Mutating a minibinder against an AMOP domain-containing protein

The target is an AMOP domain-containing protein from a bony vertebrate, and the sequence used here may be just one domain of it.

Target sequence: MSCKSEFLKKYMHKVVNDLPSCPCAYPTEVAYSTAEIYDRIKQKNFRWKDASGPKEKLEIYKPTARYCIRSMLSLESTTLAAQHCCYDDNMQLITRGKGAGTPNLISIEFSAELHYKVDILPWIICKGDWSRYNEARPPNNGQKCTENPSDEDYYKQFQEAREY

The starting design, an 85-residue minibinder: MKESKLEEFIELFAEFIMNAGYSDDQDIYKDFLEESLPILKRIKSEDAQEIIDKLEDALENDIEDFSEAIDLIPSIAKILKEDRQ

The two are predicted to dock like this:
């Protein structure tokens, strides 16, 4: 089963305009409650919740991520999607590669089952092709955080993907 | 038990995403739009009617490229969220 991304590229380009930018550091308050963070680019506040628990299956879905957050829907949201941001052991945003967060096409707030089918299952099926997955669902670095992982580690991830 | 209009649409949208992941066949896009219309028609608002008219025009004229009609998905989602009472 192959990953096809033409529709997703067009749709995500439209949708990401309404999604918040990922904070460059993991907001540690989300471990205990939601975090409200002002997004200077979107000029409004967004609420975030932790997305690091075992039900998120990060070892499969975002294998180099230690922490993740997900944006919460508001009454004013015009989308079914949610922003998804992932962080390394140093709590720094992963901006590229197989551990980088990618927008959820259907927020888990609507349905965990449908989120799994449209966001997680395609990742599992296309495991060796995370670069194509990320083309359609680009990791957010609108805050211009330091690129992570380094070029050396990033190229290593490409080499590993080509062995499949 | 009757699901909300939004929940009905999200199920159609998820199925559409899964099918569109395998093919750029315009029939997949057309089928999604045709299945979405009955849901929208259950809403009585000028915003919904504007979208219904655009979708019916695209479908009736059998346009070659439904991708611009897909740009209405965020608007459809907004209308369905606002109608959720």
């Amino acid at each position: 089963m192959s990953c096809k991304s033409e529709f997703l590229k067009k749709y995500m380009h439209k949708v990401v305009n309404d999604l918040p930018s990922c904070p460059c550091a993991y907001p540690t308050e989300v471990a205990y409650s939601t975090a409200e963070i002002y997004d200077r680019i979107k000029q409004k506040n967004f609420r975030w919740k932790d997305a690091s628990g075992p039900k998120e299956k990060l070892e499969i879905y975002k294998p180099t991520a230690r922490y993740c957050i997900r944006s919460m829907l508001s009454l004013e949201s015009t989308t079914l999607a949610a922003q998804h941001c992932c962080y390394d052991d140093n709590m720094q945003l992963i901006t590229r590669g197989k551990g980088a967060g990618t927008p959820n096409l259907i927020s888990i707030e609507f349905s965990a089952e449908l989120h799994y089918k449209v966001d997680i299952l395609p990742w599992i099926i296309c495991k060796g092709d995370w670069s194509r997955y990320n083309e359609a669902r680009p990791p957010n670095n609108g805050q211009k955080c330091t690129e992570n992982p380094s070029d050396e580690d990033y190229y290593k991830q490409f080499q590993e993907a080509r062995e499949y | 038990m009757k699901e909300s209009k939004l929940e009905e649409f999200i199920e159609l949208f998820a199925e559409f995403i899964m099918n569109a992941g395998y093919s750029d066949d315009q029939d997949i896009y057309k089928d999604f739009l045709e299945e979405s219309l009955p849901i929208l028609k259950r809403i009585k608002s000028e915003d919904a009617q504007e979208i219904i008219d655009k979708l019916e025009d695209a479908l009736e004229n059998d346009i070659e490229d439904f991708s611009e009609a897909i740009d209405l998905i965020p608007s459809i989602a907004k209308i369905l969220k606002e109608d959720r009472q």

The site on the target includes a helix carrying F7, K10, Y11, K14 and D18, a loop running from S74 to L80, and a hydrophobic patch of L105, I106, F110, L114 and V118. The binder faces it mainly with helices 1 and 4.

All structures and binding changes here are computed predictions, not laboratory observations. Each round mutates the template, meaning the best design so far, and is judged against it.

Round 1. Binder F13, on helix 1, rests against target Y11, L80 and I106. What is the expected effect of F13R on binding?

Result: Likely much impaired. The model cannot place the variant reliably, and F13 stays. Arginine probably fares badly because it brings a charge into a largely hydrophobic spot.

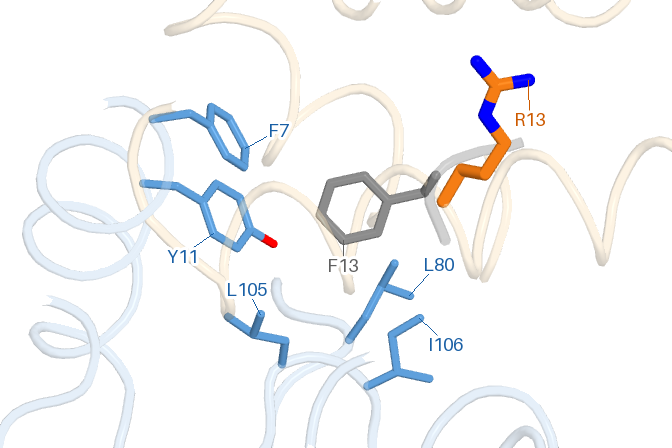
F13R, laid onto the template's pose near target F7, Y11, L80 and I106, with the old side chain gray, the new one orange and target residues blue. In every panel, a dashed line is a polar contact in that particular model; the discussion ignores those that don't recur across predictions.

Round 2. Binder D24 lies in a loop and touches target E6. Does D24H bind better than the template?

Result: No, predicted binding declines, and D24 stays. Separating two acidic residues might seem helpful, but the variant has no dependable bound structure, so contacts cannot explain the loss.

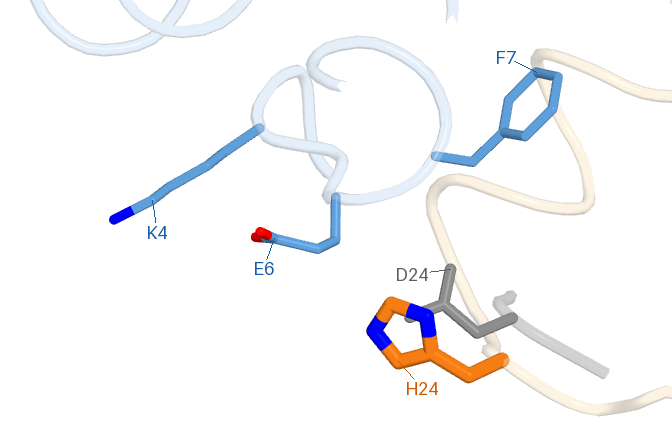
D24H beside target K4, E6 and F7.

Round 3. On binder helix 1, E11 grazes target L114, while I17 sits against target L105 and V118. E11I with I17L: keep or toss?

Result: Toss; modelled binding worsens. The binder's placement becomes uncertain, and this round cannot tell which mutation is responsible.

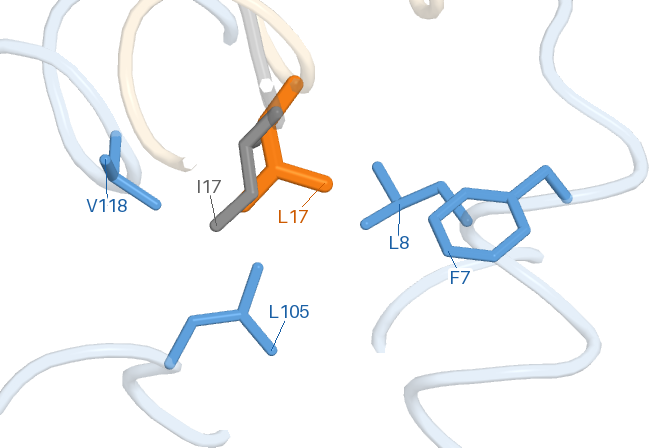
I17L among target F7, L8, L105 and V118.

Round 4. Binder F13 meets target Y11, L80 and I106, and its helix 1 neighbour A14 meets target L114. What's the verdict on F13E with A14K?

Result: Unfavourable, with far weaker predicted binding and no trustworthy complex. Both mutations put charges against hydrophobic surface, a likely cost, though their shares cannot be separated. The template is unchanged.

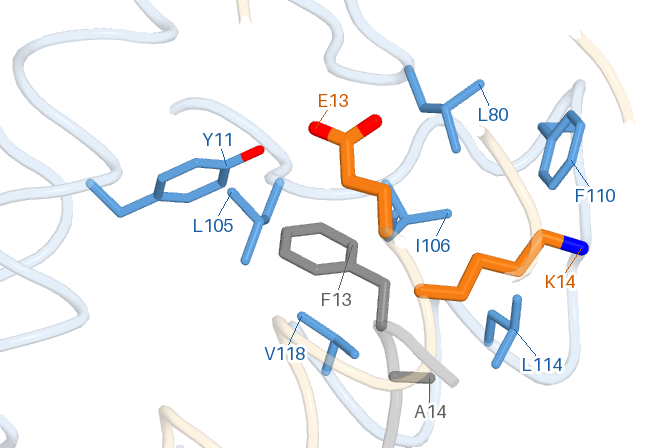
F13E and A14K with target Y11, L80, I106 and L114.

Round 5. Binder I17 contacts target L105 and V118, and the adjacent M18 only brushes target K117 and V118. Would I17L with M18L make the binder better?

Result: Probably not; predicted binding looks about the same, so neither is adopted. Binder L17 adds target I106 to its partners, and L18 settles more closely against target K117 and V118. Extra contacts need not mean a better design.

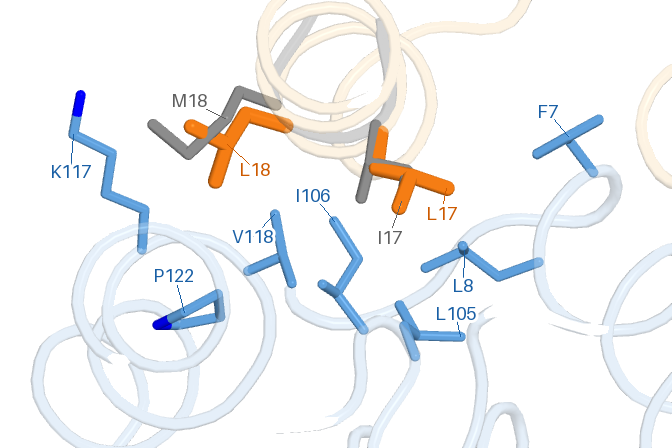
I17L and M18L with target L105, I106, K117 and V118.

Round 6. Binder K81, on helix 4, hydrogen-bonds to the backbone of target S74 and S77. How is K81I expected to compare with the template?

Result: Binding is likely much improved, and K81I enters the template. The isoleucine nestles against target T78 and T79. Elsewhere, binder D71 gains a salt bridge to target K10, and binder A20 leaves target F7. A compact hydrophobic side chain may suit this loop better than a flexible lysine, whose hydrogen bonds compete with water.

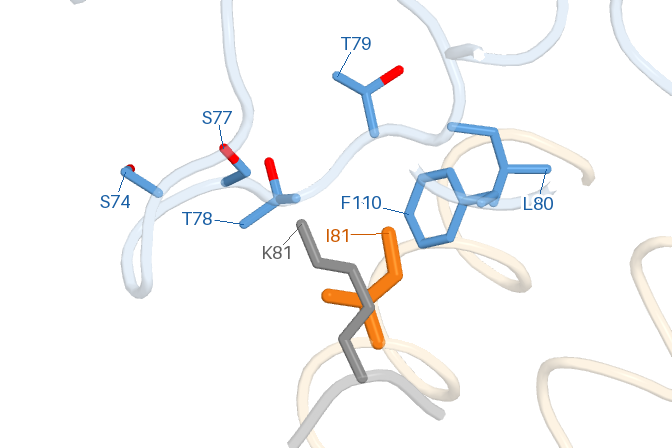
K81I beside target S74, S77, T78 and T79.

Round 7. Binder L6, early in helix 1, leans on target F110. Does L6Y improve on the template?

Result: No, predicted binding falls sharply, and L6 stays. No reliable bound arrangement emerges. Tyrosine may be too bulky or too polar for the space leucine fills.

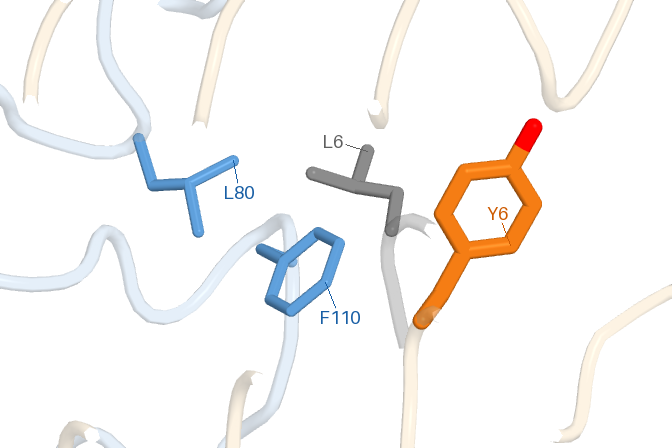
L6Y near target L80 and F110.

Round 8. Binder K78, on helix 4, lies against target T78. K78Q: keep or toss?

Result: Toss; computed binding worsens. Glutamine still touches target T78, but binder A20 loses a backbone hydrogen bond to target S5, and binder D71 loses its salt bridge to target K10. The lysine's charge may matter, though the local contact does not show why.

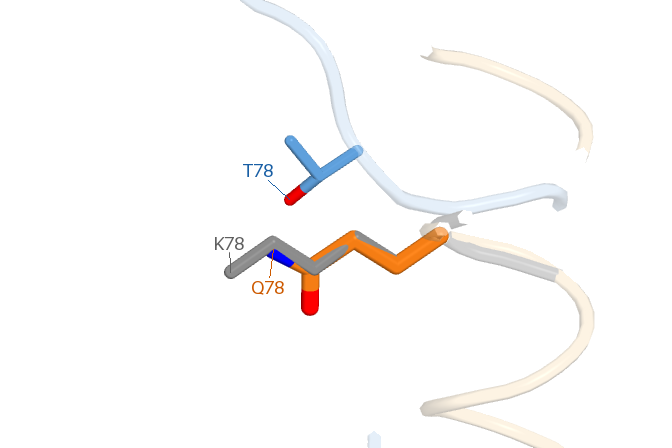
K78Q next to target T78.

Round 9. Binder F13 contacts target Y11, L80 and I106, while binder P74, on helix 4, contacts target Y11 and K14. What's the verdict on F13L with P74Y?

Result: Favourable: predicted binding improves, and both join the template. Binder L13 touches target F7 and Y11. Binder Y74 keeps the proline's partners, adds target V15 and hydrogen-bonds to target D18.

The surrounding contacts shift too. Binder L6 gains target L80, and binder I70 gains target K10 and Y11, while binder A14, I17 and A20 lose their links to target L114, L105 and S5, respectively. Tyrosine plausibly helps by reaching along the target helix, and replacing proline may steady helix 4, but neither mutation is tested alone.

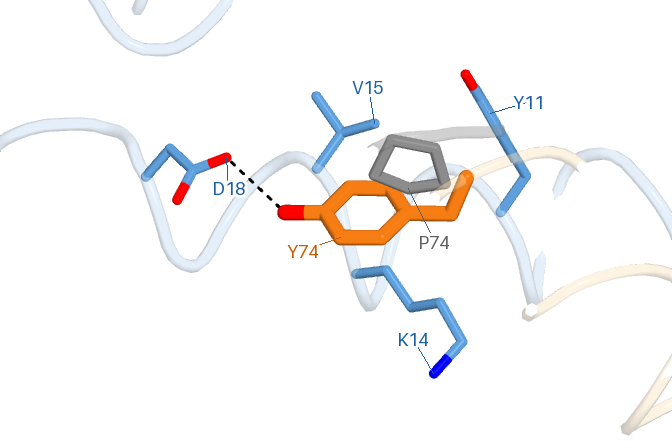
P74Y with target Y11, K14, V15 and D18.

Round 10. Binder E7, on helix 1, skims target F110 and L114, and binder I81 now rests on target T78, T79 and L80. What is the expected outcome of E7M with I81A?

Result: Binding is likely much impaired, and the pair is dropped. The model finds no convincing placement. Alanine probably gives up the packing that isoleucine provides, although E7M may contribute.

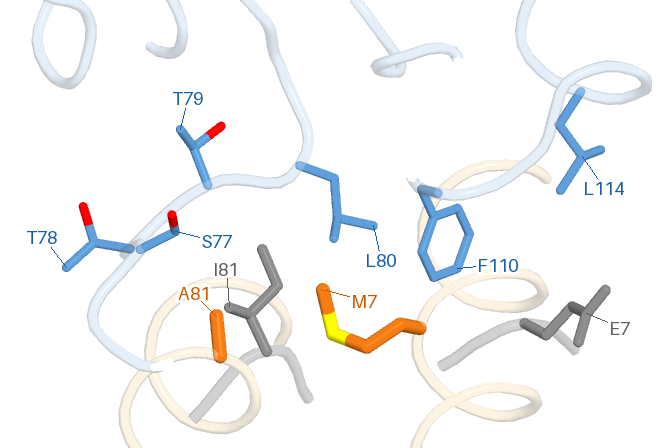
I81A and E7M, laid onto the template's pose, with target T78, T79, L80, F110 and L114.

Round 11. In the current template, binder I17 touches target F7, and binder M18 lies at the fringe of target K117, L121 and I125. Does I17L with M18L improve binding in this setting?

Result: No, predicted binding declines steeply, and the template stands. Binder L17 meets target Y11 and L105, while L18 makes only glancing contacts. Binder F66 gains target F7, but binder L13 loses it, and binder D71 stops packing against target K14. This pair is neutral in round 5, so the mutations adopted since appear to change what fits here, perhaps through L13, one helical turn from position 17.

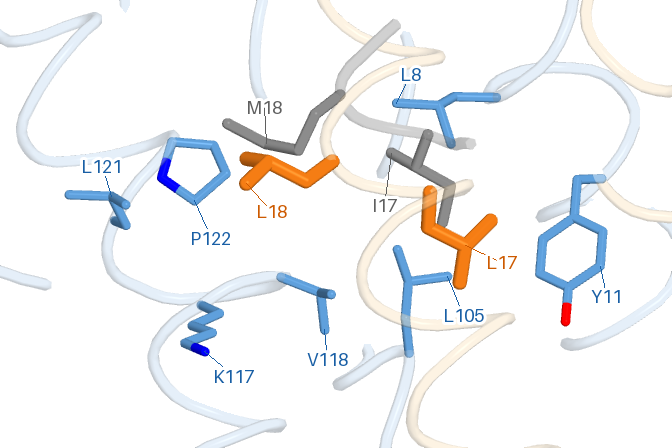
I17L and M18L with target Y11, L105, K117, V118 and P122.

Round 12. On binder helix 4, D71 packs against target K14 and forms a salt bridge with it. Binder Y74 touches target Y11, K14 and V15 and hydrogen-bonds to target D18. D71G with Y74L: keep or toss?

Result: Toss; modelled binding worsens greatly, with no credible complex. The new residues cannot make either polar interaction, and glycine tends to loosen helices. Any of these could contribute.

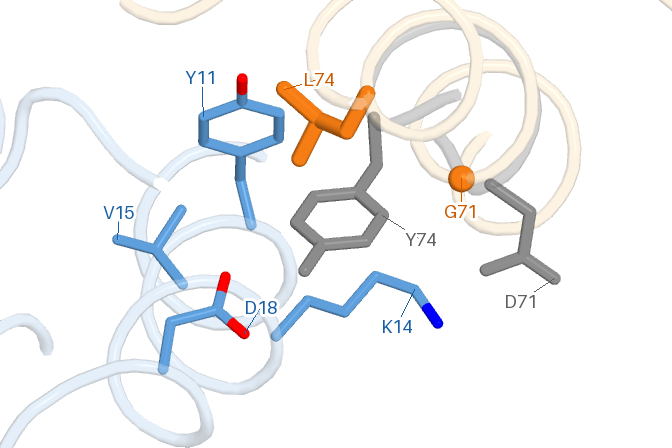
Y74L and D71G, laid onto the template's pose, with target Y11, K14, V15 and D18.

Round 13. Binder G21, in a loop, just reaches target S5. Binder I70, on helix 4, sits against target F7, K10 and Y11. What's the verdict on G21H with I70Q?

Result: Unfavourable, with weaker predicted binding, so neither is kept. Binder H21 makes a backbone-to-backbone hydrogen bond with target S2 and touches target P122 and I125. Binder Q70 retains target F7 and K10 but loses Y11. Also gone are binder Y29's packing with target F7, binder D71's packing with target K14, and binder Y74's hydrogen bond to target D18. Losses along the target helix seem to outweigh gains at the edge.

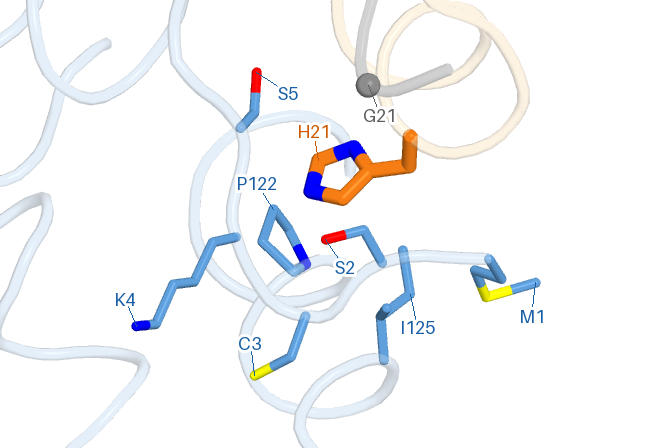
G21H near target S2, S5, P122 and I125.

Round 14. Binder A14, on helix 1, now makes only faint contact with target L114 and V118. Would A14T make the binder better?

Result: Probably not; predicted binding looks far worse, and A14 stays. The model cannot settle on a placement. Threonine's branched, polar side chain may crowd this spot, and it favours helices less than alanine does.

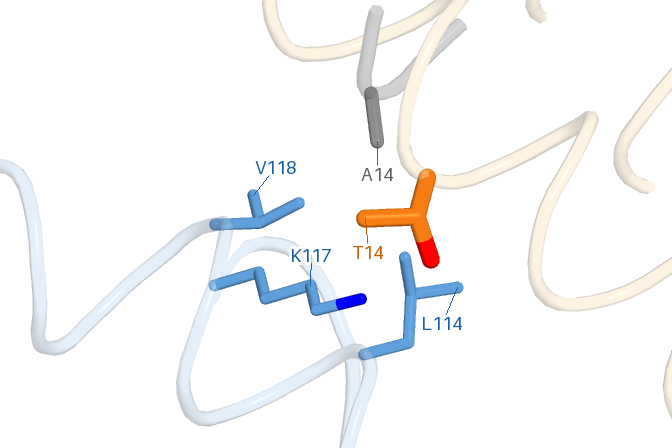
A14T beside target L114, K117 and V118.

Round 15. Binder I73, on helix 4, presses against target F7. What is I73L expected to do to binding?

Result: Likely impair it severely, so I73 stays. There is no reliable structure to inspect. Since the two side chains are alike in size and hydrophobicity, the position of the branch probably matters.

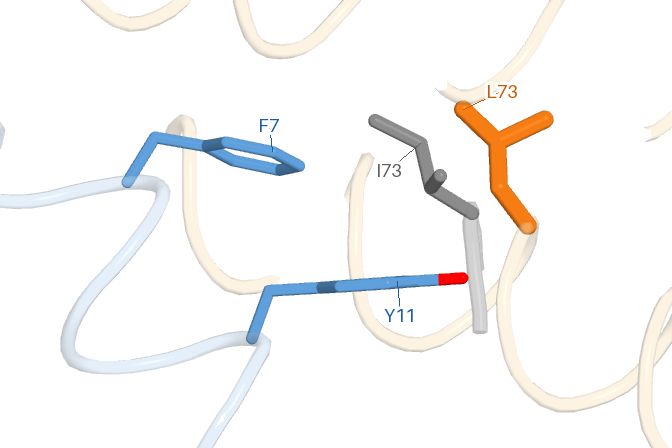
I73L, laid onto the template's pose, with target F7 and Y11.

Round 16. Binder A77, on helix 4, lightly touches target Y11. Does A77W bind better than the template?

Result: No, computed binding drops a long way, and the mutation is discarded. Tryptophan reaches target L80, L105 and I106, binder E11 gains a salt bridge to target K117, and binder I73 gains target Y11. However, binder I10 loses target L80, binder D71 loses its packing with target K14, and binder Y74 loses its hydrogen bond to target D18. The large ring may wedge the binder out of its earlier fit.

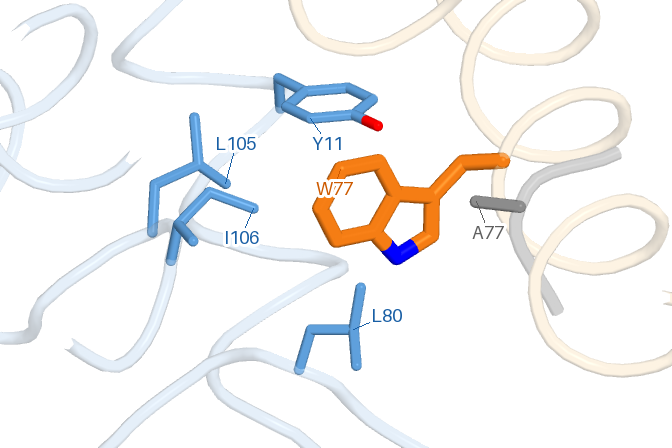
A77W among target Y11, L80, L105 and I106.

Round 17. Binder A77 is still in place, at the edge of target Y11. A77D: keep or toss?

Result: Keep; predicted binding improves, and A77D joins the template. Aspartate also only grazes target Y11, which gains a contact with binder I73 and loses one with binder L13. These small shifts do not explain the gain.

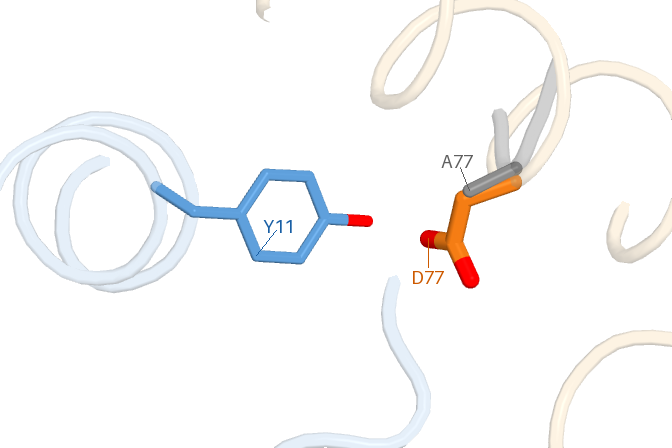
A77D next to target Y11.

Round 18. Binder D25 and S45 lie in loops, and neither has a lasting contact with the target. What's the verdict on D25A with S45N?

Result: Unfavourable, with far weaker predicted binding and no well-defined complex, so both are dropped. Interface contacts offer no explanation, though the mutations might disturb the binder's own fold.

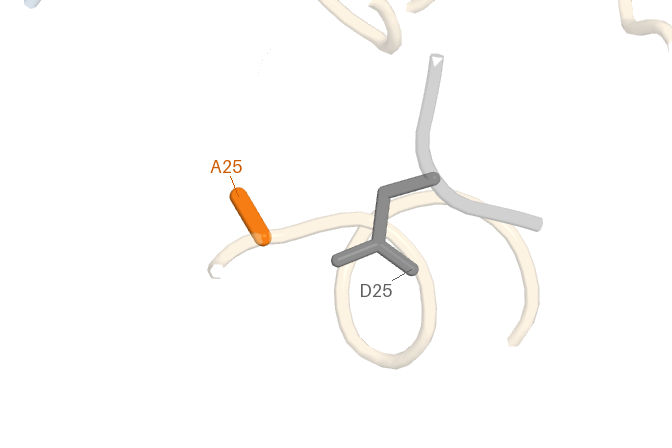
D25A, laid onto the template's pose, with no target residue close enough to draw.

The best design overall is the template from round 17. It carries F13L, P74Y, A77D and K81I, is predicted to bind far better than the starting design, and has a confidently modelled interface.

Final sequence: MKESKLEEFIELLAEFIMNAGYSDDQDIYKDFLEESLPILKRIKSEDAQEIIDKLEDALENDIEDFSEAIDLIYSIDKILIEDRQ

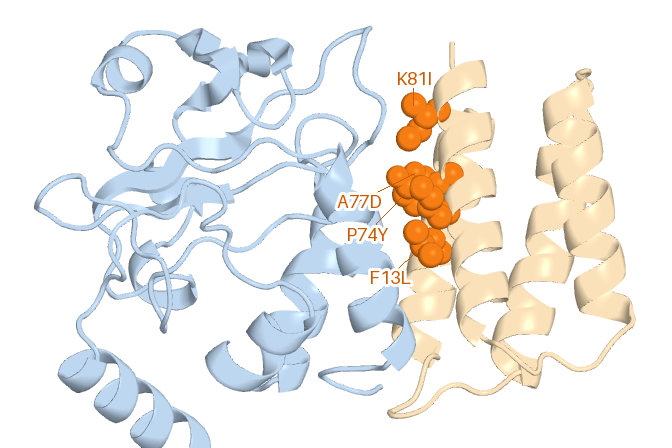
The final complex, with the target pale blue, the binder pale orange and the side chains that differ from the start as orange spheres.

What does this target want from a binder? On helix 1, the predictions favour hydrophobic side chains. Binder L6 and I10 cover target L80 and F110, while binder L13, F16 and I17 gather around target F7. Position 14 does best as a small alanine among the residues tried.

On helix 4, they favour isoleucines at 70 and 73 against target F7 and Y11, and another at 81 against target T78, T79 and L80, the largest predicted gain from a single mutation. Polar partners border this packing: binder D71 pairs with target K14, binder Y74 and K78 with target D18, and the binder's loop residue D24 with target K10. Aspartate is preferred at binder position 77, for reasons that remain unclear.

The predictions argue against charge at binder position 13, extra bulk as in L6Y, A14T and A77W, and giving up D24 or K78. Even conservative swaps and loop mutations away from the site can be costly, and a change tolerated in one template needs checking again in the next.